Designing a minibinder against a bacterial ProQ/FinO domain

A tyrosine, flanked on its helix by a methionine and a phenylalanine, marked one end of the site on our target, a bacterial ProQ/FinO domain-containing protein. All the structures and binding changes we will see were computed, and none was checked by measurement.

The target: MSNSSLKEQLEAAAFKLVGTSEKKKTILKKQKSAMLDYFQYGVELLKAHFPCCFKDPNEIQPLKVGIKQDLVKRLGGLEDVVINDKACMIKSLNYYVNTIAYHKRVLVGTARVDLDGNAVGMVTAEEALYAEQRRQHKQQSKVSA

The starting binder, 67 residues long: SKVERLFKKAIRLSRKVIKRKGGFFTEILEEQFEGYLEFLEELYKSGFSEEKVEKYLNQFLDFLKRF

Backbone model:
Amino acid sequence: MSNSSLKEQLEAAAFKLVGTSEKKKTILKKQKSAMLDYFQYGVELLKAHFPCCFKDPNEIQPLKVGIKQDLVKRLGGLEDVVINDKACMIKSLNYYVNTIAYHKRVLVGTARVDLDGNAVGMVTAEEALYAEQRRQHKQQSKVSA
Amino acid sequence: SKVERLFKKAIRLSRKVIKRKGGFFTEILEEQFEGYLEFLEELYKSGFSEEKVEKYLNQFLDFLKRF
Repeated sequence: MSNSSLKEQLEAAAFKLVGTSEKKKTILKKQKSAMLDYFQYGVELLKAHFPCCFKDPNEIQPLKVGIKQDLVKRLGGLEDVVINDKACMIKSLNYYVNTIAYHKRVLVGTARVDLDGNAVGMVTAEEALYAEQRRQHKQQSKVSA
Repeated sequence: SKVERLFKKAIRLSRKVIKRKGGFFTEILEEQFEGYLEFLEELYKSGFSEEKVEKYLNQFLDFLKRF
């Protein structure tokens, strides 16, 4: 017997609840919406715990290179934050730095910030070019899809 | 070491849980479990005591057993 038996039962139950292709599309959109809700919850946690660093889209500042390791160290010391929320914040950091809103702020000469909001370096011309290319690819993919 | 053994167990158990619970839940479960492992791996690399890393590893293992 395969370990996928419960997976098959869950899929069958979900399929029975969705009797048409339109209802199946709704379930798939709910799965994608749940992923987005997970990242958005994590961004709210990041803003709550590190408000000098993580901002709303119009106030985003480029982050310190290597800030993930700083975040892990800080989260390792937060005994009152459950591990699920720590994991969520780690994944949501990747989400945050890969948004179009973030890439728009990665401009030559812009100061990078650490978790406490201190300036810790500047965006280089090479980094700004890479961010511009990333932003253009996302905009092209969004329009083409 | 005990930490390394617990890491191997956590990876194996997380894959087993995804196989059992997958389908419509596979993507979000993979993301969540990957986040746990990333946190724990970076915590260990950062030089936190093995006792602290073990504490968090056991919390993750307990979480996985509830699926």

The binder's second helix ran from that tyrosine, target Tyr38, across a hydrophobic patch around target Val72 and Ile83, edged by lysines. Each trial made replacements in the parent sequence, the best design up to then.

Trial 1. In E27Y/F39H/E42Q, Glu27 had grazed target Met35, Glu42 had touched target Val72, and binder Phe39 had nestled among target Val72, Leu75, Gly76, Ile83 and Lys86. Predicted affinity was seemingly far below the parent's. No reliable pose emerged, perhaps because histidine was too polar for that patch.

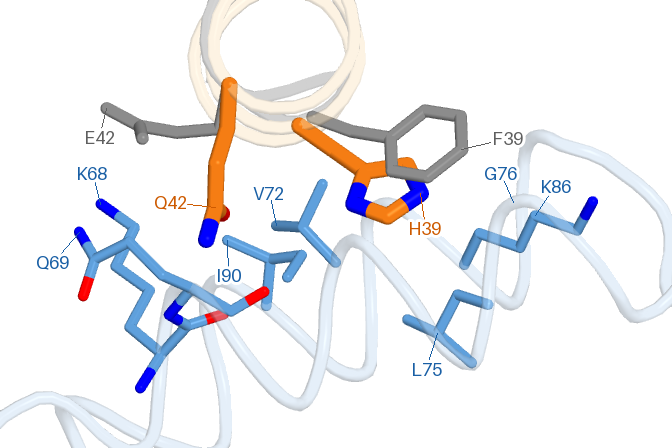
F39H/E42Q laid onto the parent's pose near target Val72, Leu75 and Lys86, with old side chains gray, new ones orange and target residues blue. Dashes in these pictures mark polar contacts in a single prediction; the description keeps to bonds found in a majority of the models.

Trial 2. E31D/E38Q/L40F replaced Glu31, salt-bridged to target Lys91; Glu38, bridged to target Lys68 and Lys91; and Leu40, which brushed target Ile83. The prediction was that this probably impaired binding severely. The complex could not be modelled confidently, and weakened charge pairing was one possible cause.

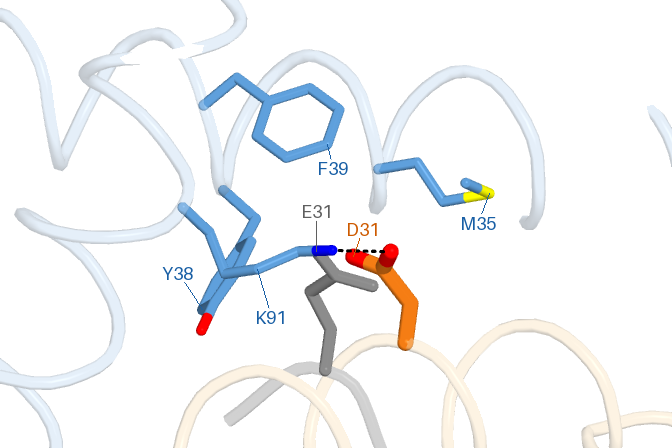
E31D beside target Met35, Tyr38, Phe39 and Lys91.

Trial 3. E31F alone replaced the glutamate that lay against target Met35, Phe39 and Lys91. As modelled, it may have left the binder far less potent. The ring kept those neighbours and added target Tyr38, which apparently did not repay the lost salt bridge in this parent.

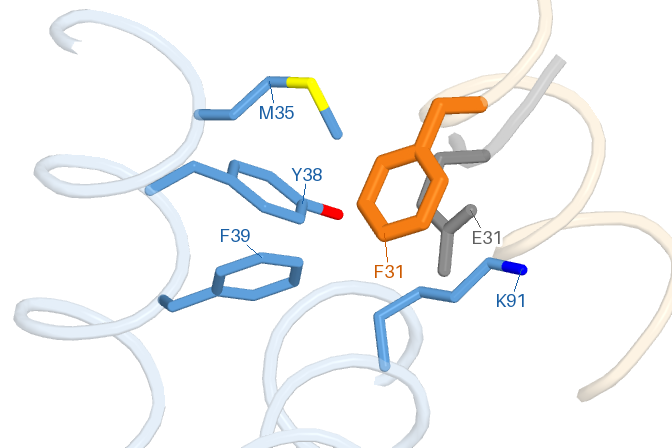
E31F among target Met35, Tyr38, Phe39 and Lys91.

Trial 4. In Y36W/E42Q/L43F/F48M, Tyr36 had touched target Ile83, Asn84 and Ala87, Glu42 and Leu43 target Val72, and Phe48 target Lys73 and Gly76. The computed outlook was strongly negative. Trp36 kept the tyrosine's contacts, Phe43 added target Gly76, and Met48 lost its hold, but no single culprit stood out.

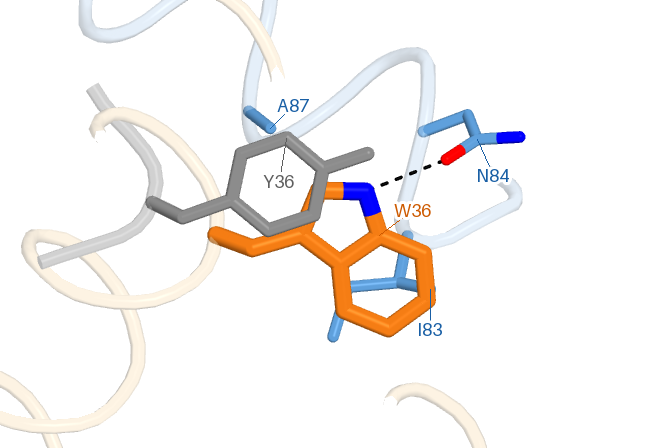
Y36W against target Ile83, Asn84 and Ala87.

Trial 5. F24Y/I28V/F39R/Y56K changed Phe24, near target Ile27 and Gln31; Ile28, on target Met35 and Tyr38; binder Phe39, in the hydrophobic patch; and Tyr56, hydrogen-bonded to target Gly76 and Lys86. Modelled affinity appeared much lower, with no trustworthy pose. Two new positive charges near target Lys86 were plausibly unwelcome.

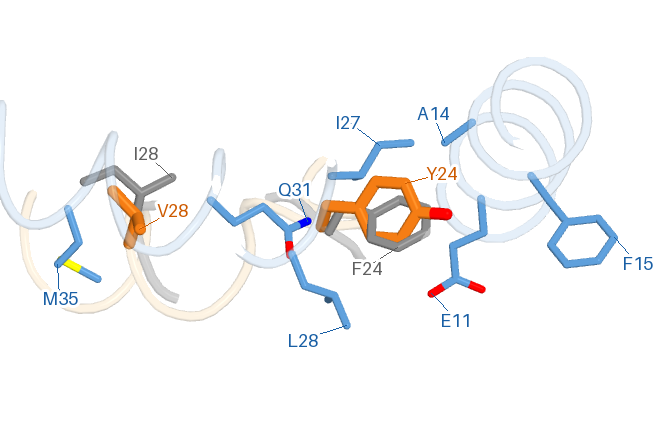
F24Y/I28V laid onto the parent's pose near target Ala14, Ile27, Gln31 and Met35.

Trial 6. G35M/E38Q/F48N replaced Gly35, which skimmed target Ala87 and Lys91, the doubly bridged Glu38, and Phe48, on target Lys73 and Gly76. Binding was predicted to suffer badly, and the binder's placement was uncertain. Methionine may have been too bulky, or the acid may have been missed.

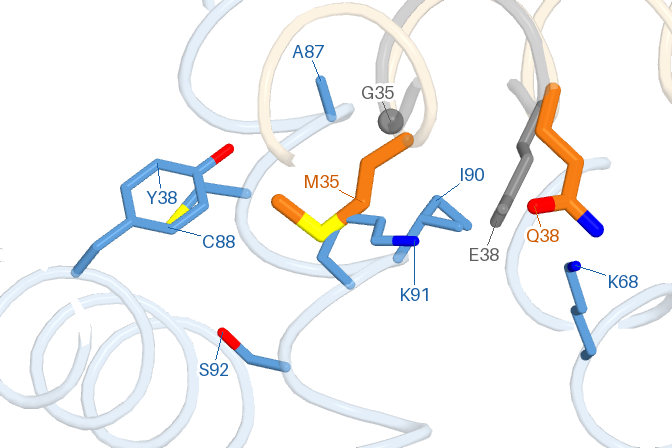
G35M/E38Q laid onto the parent's pose near target Lys68, Ala87 and Lys91.

Trial 7. In G23A/E31P/Y56F, Gly23 had made no lasting contact, Glu31 had paired with target Lys91, and Tyr56 had bonded to target Gly76 and Lys86. The variant was expected to bind far less potently. No convincing complex formed, possibly because proline disrupted the second helix.

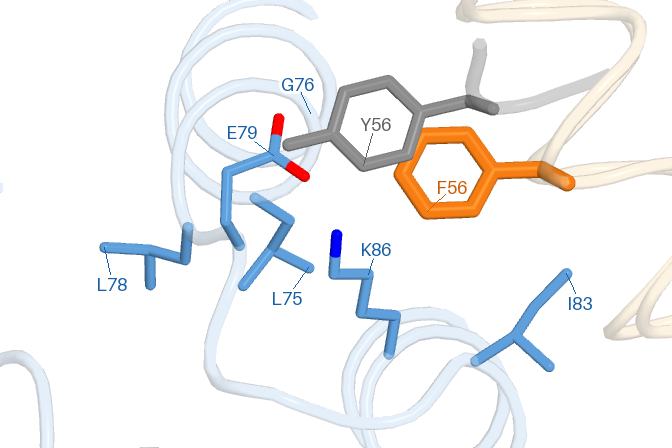
Y56F near target Gly76, Ile83 and Lys86.

Trial 8. E42D shortened the acid resting on target Val72. Its predicted outlook was very poor. Asp42 kept that contact and bridged to target Lys68, while binder Phe39 traded target Gly76 for Ile90. These contacts did not explain the drop.

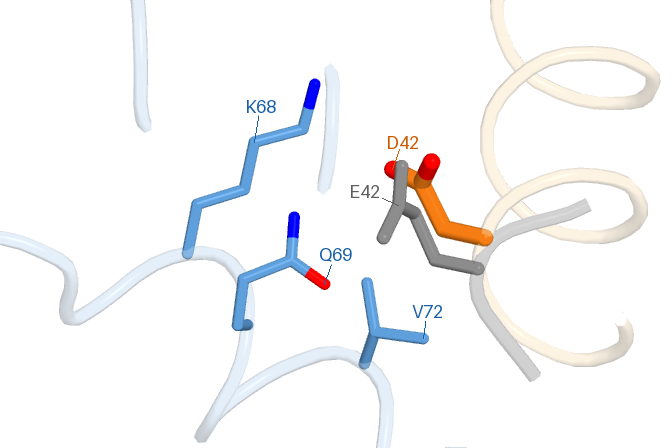
E42D beside target Lys68, Gln69 and Val72.

Trial 9. S46E replaced a serine touching target Lys73. Computed affinity seemed lower than the parent's. Glu46 formed a salt bridge with that lysine, but the binder lost its Lys55 bridge to target Glu79 and its Tyr56 bond to target Gly76, which may have outweighed the gain.

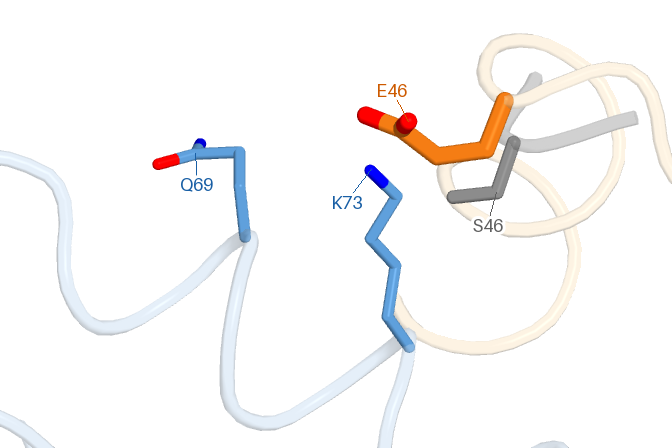
S46E beside target Gln69 and Lys73.

Trial 10. In G35A/Y36V/E41K/E42D, Gly35 had skimmed target Ala87 and Lys91, Tyr36 had touched target Ile83, Asn84 and Ala87, Glu41 had no steady partner, and Glu42 had touched target Val72. By prediction this probably improved binding, and it became the parent sequence. Ala35 and Val36 settled on target Ala87, Asp42 bridged to target Lys68, and binder Phe39 gained target Ala87 and Ile90 while leaving Gly76. Compact side chains may have seated the helix better, though credit belonged to the whole set, since E42D alone had fared badly.

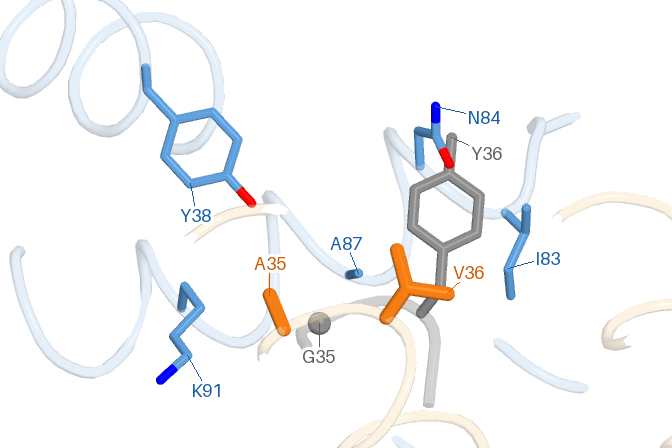
G35A/Y36V near target Ile83, Asn84, Ala87 and Lys91.

Trial 11. F39E replaced the binder ring now surrounded by target Val72, Leu75, Ile83, Lys86, Ala87 and Ile90. The model suggested a far less potent binder and gave no dependable pose. Burying a charge among mostly nonpolar groups was the likely cost, consistent with the histidine and arginine variants.

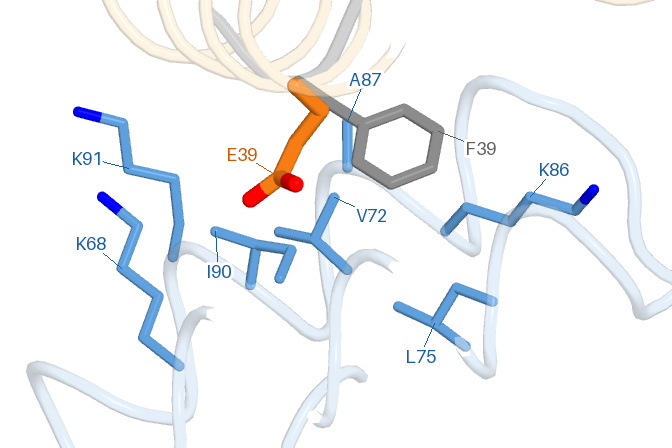
F39E laid onto the parent's pose among target Val72, Leu75, Ala87 and Ile90.

Trial 12. E31F returned, in a parent whose Glu31 touched target Met35 and Lys91 but no longer target Phe39. The predicted outlook was positive, and the replacement was carried forward. The ring met target Met35, Tyr38, Phe39 and Lys91, just as in trial 3. Those contacts could not explain the reversal, but the replacements from trial 10 had presumably made aromatic packing worth more than the salt bridge.

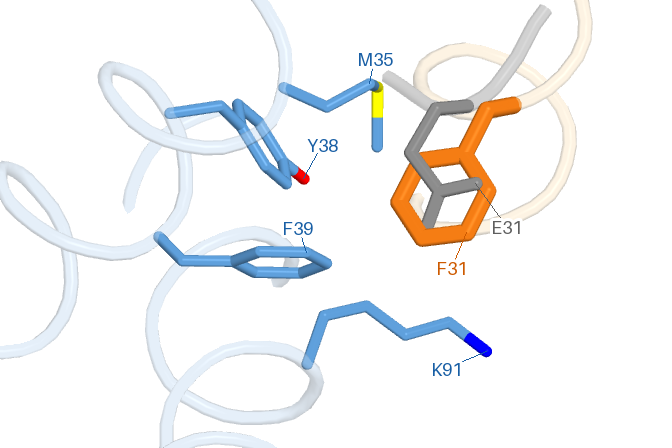
E31F with target Met35, Tyr38, Phe39 and Lys91.

Trial 13. In Q32K/L43M/Q59E, Gln32 had rested on target Tyr38, Leu43 on target Val72, and Gln59 only lightly on target Ile83. Predicted affinity was seemingly higher, so all three entered the parent sequence. Lys32 stayed on Tyr38, Met43 moved to target Gly76, and Glu59 packed against Ile83 and hydrogen-bonded to its backbone. That added anchor may have helped, although it was never tested alone.

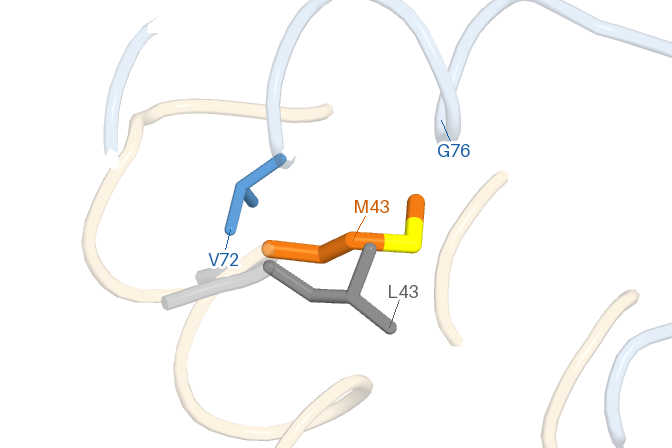
L43M beside target Val72 and Gly76.

Trial 14. F48A removed a loop ring lying on target Lys73 and Gly76. In the model it probably made little difference to binding, and the parent stayed. Ala48 made no steady contact, while Met43 picked up target Val72, perhaps in compensation.

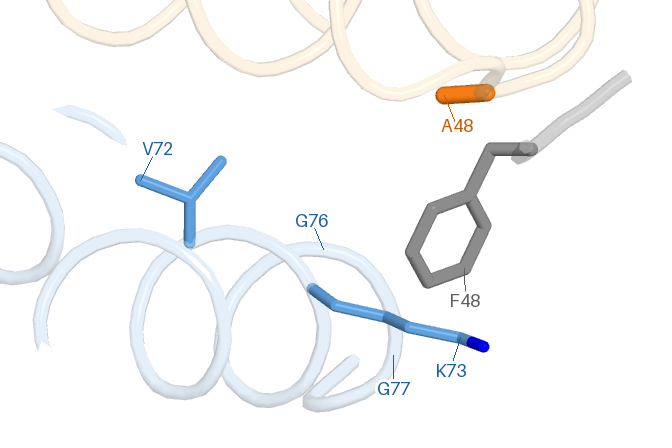
F48A near target Val72, Lys73, Gly76 and Gly77.

Trial 15. In G23D/V36Y/K52N/Y56L, Gly23 had been free of the target, Val36 had touched target Asn84 and Ala87, Lys52 had bridged to target Glu79, and Tyr56 had bonded to target Gly76 and Lys86. Computed binding potency looked far lower. The pose shifted, and the third helix lost those polar links, along with those of Lys55 and Glu59. Restoring bulk at binder position 36 may have contributed.

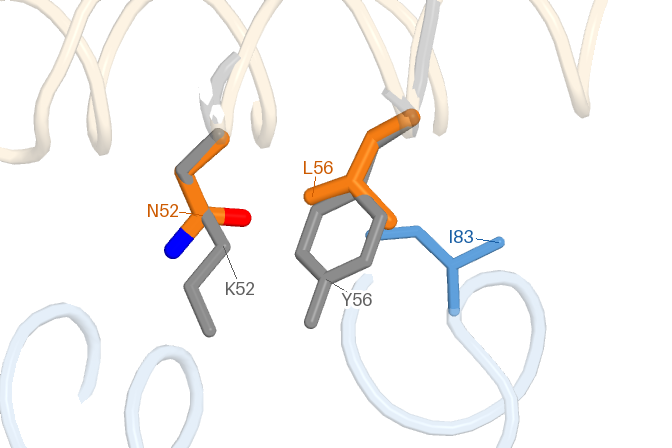
K52N/Y56L near target Ile83, with the old binder laid onto the new pose.

Trial 16. In K21F/F24N/E27I/F60P, Lys21 had lacked a partner, Phe24 had held target Ile27 and Gln31, Glu27 had brushed that Gln31, and Phe60 had grazed target Ile83 and Asn84. The modelled outlook was strongly negative. The binder shifted, with Phe21 reaching target Ala14 and Asn24 letting go. Proline may also have distorted the third helix.

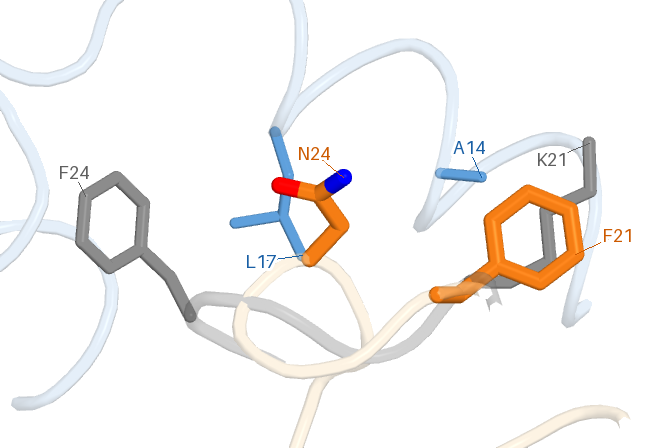
K21F/F24N near target Ala14 and Leu17, with the old binder laid onto the new pose.

Trial 17. I28V trimmed a side chain lying on target Ala34 and Met35. Predicted affinity seemed about the same, and the parent was retained. Val28 kept target Met35 and exchanged Ala34 for Gln31, suggesting a tolerant position.

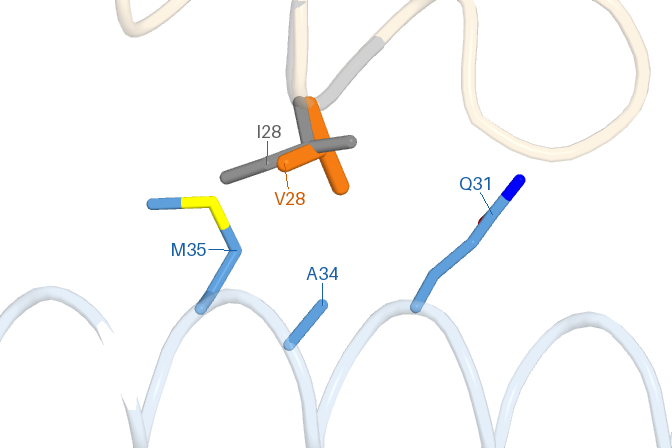
I28V beside target Gln31, Ala34 and Met35.

Trial 18. I28Y/F31Y/Y56N replaced Ile28, on target Ala34 and Met35; Phe31, on target Met35, Tyr38, Phe39 and Lys91; and Tyr56, on target Gly76, Ile83 and Lys86. Binding was predicted to be roughly unchanged, and the parent stood. Both new tyrosines preserved their predecessors' contacts, while Asn56 kept only target Ile83, so Tyr56's hydrogen bonds appeared dispensable in this combination.

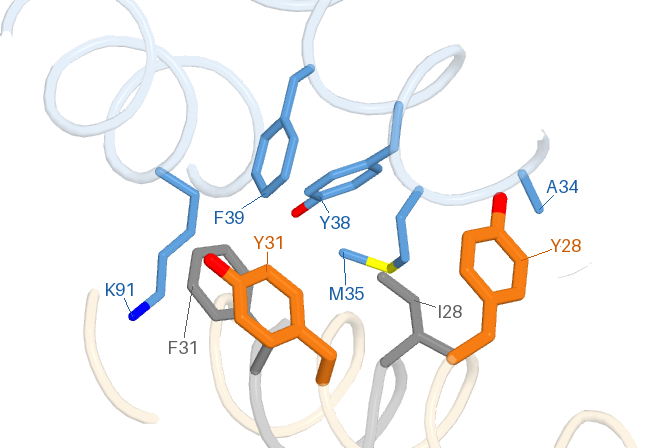
I28Y/F31Y against target Ala34, Met35, Tyr38, Phe39 and Lys91.

The best design was therefore that of trial 13, carrying E31F/Q32K/G35A/Y36V/E41K/E42D/L43M/Q59E. It had a confidently modelled interface and was predicted to bind far better than the start.

Its sequence: SKVERLFKKAIRLSRKVIKRKGGFFTEILEFKFEAVLEFLKDMYKSGFSEEKVEKYLNEFLDFLKRF

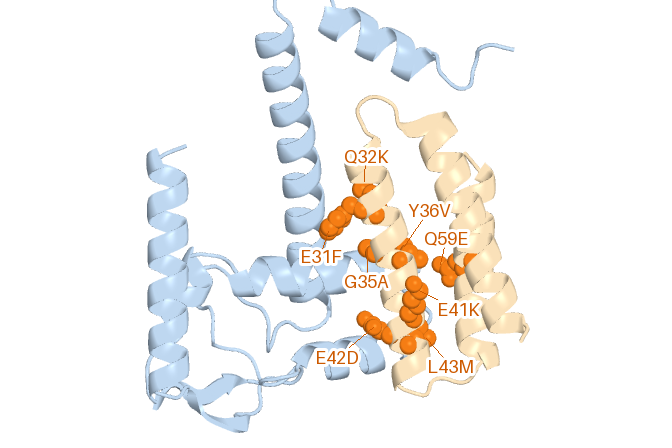
The final complex, with the target pale blue, the binder pale orange and side chains that differ from the start as orange spheres.

So what did this target want? The predictions favored, above all, phenylalanine at binder position 39, in the patch around target Val72, Leu75, Ile83 and Ile90. They favored compact residues at binder positions 35 and 36, facing target Ala87, and an aromatic ring at 31 against target Met35, Tyr38 and Phe39, though only after the replacements of trial 10. Around this core, the best design paired acids at 38 and 42 with target Lys91 and Lys68, lysines at 52 and 55 with target Glu79, and Glu59 with the backbone of target Ile83. Binder positions 28 and 48 tolerated some change.

The predictions disfavored polar or charged residues at binder position 39 and, less conclusively, helical prolines or loss of the acid at 38. An extra salt bridge was no guarantee of a predicted gain, and the worth of a replacement could depend on the rest of the sequence.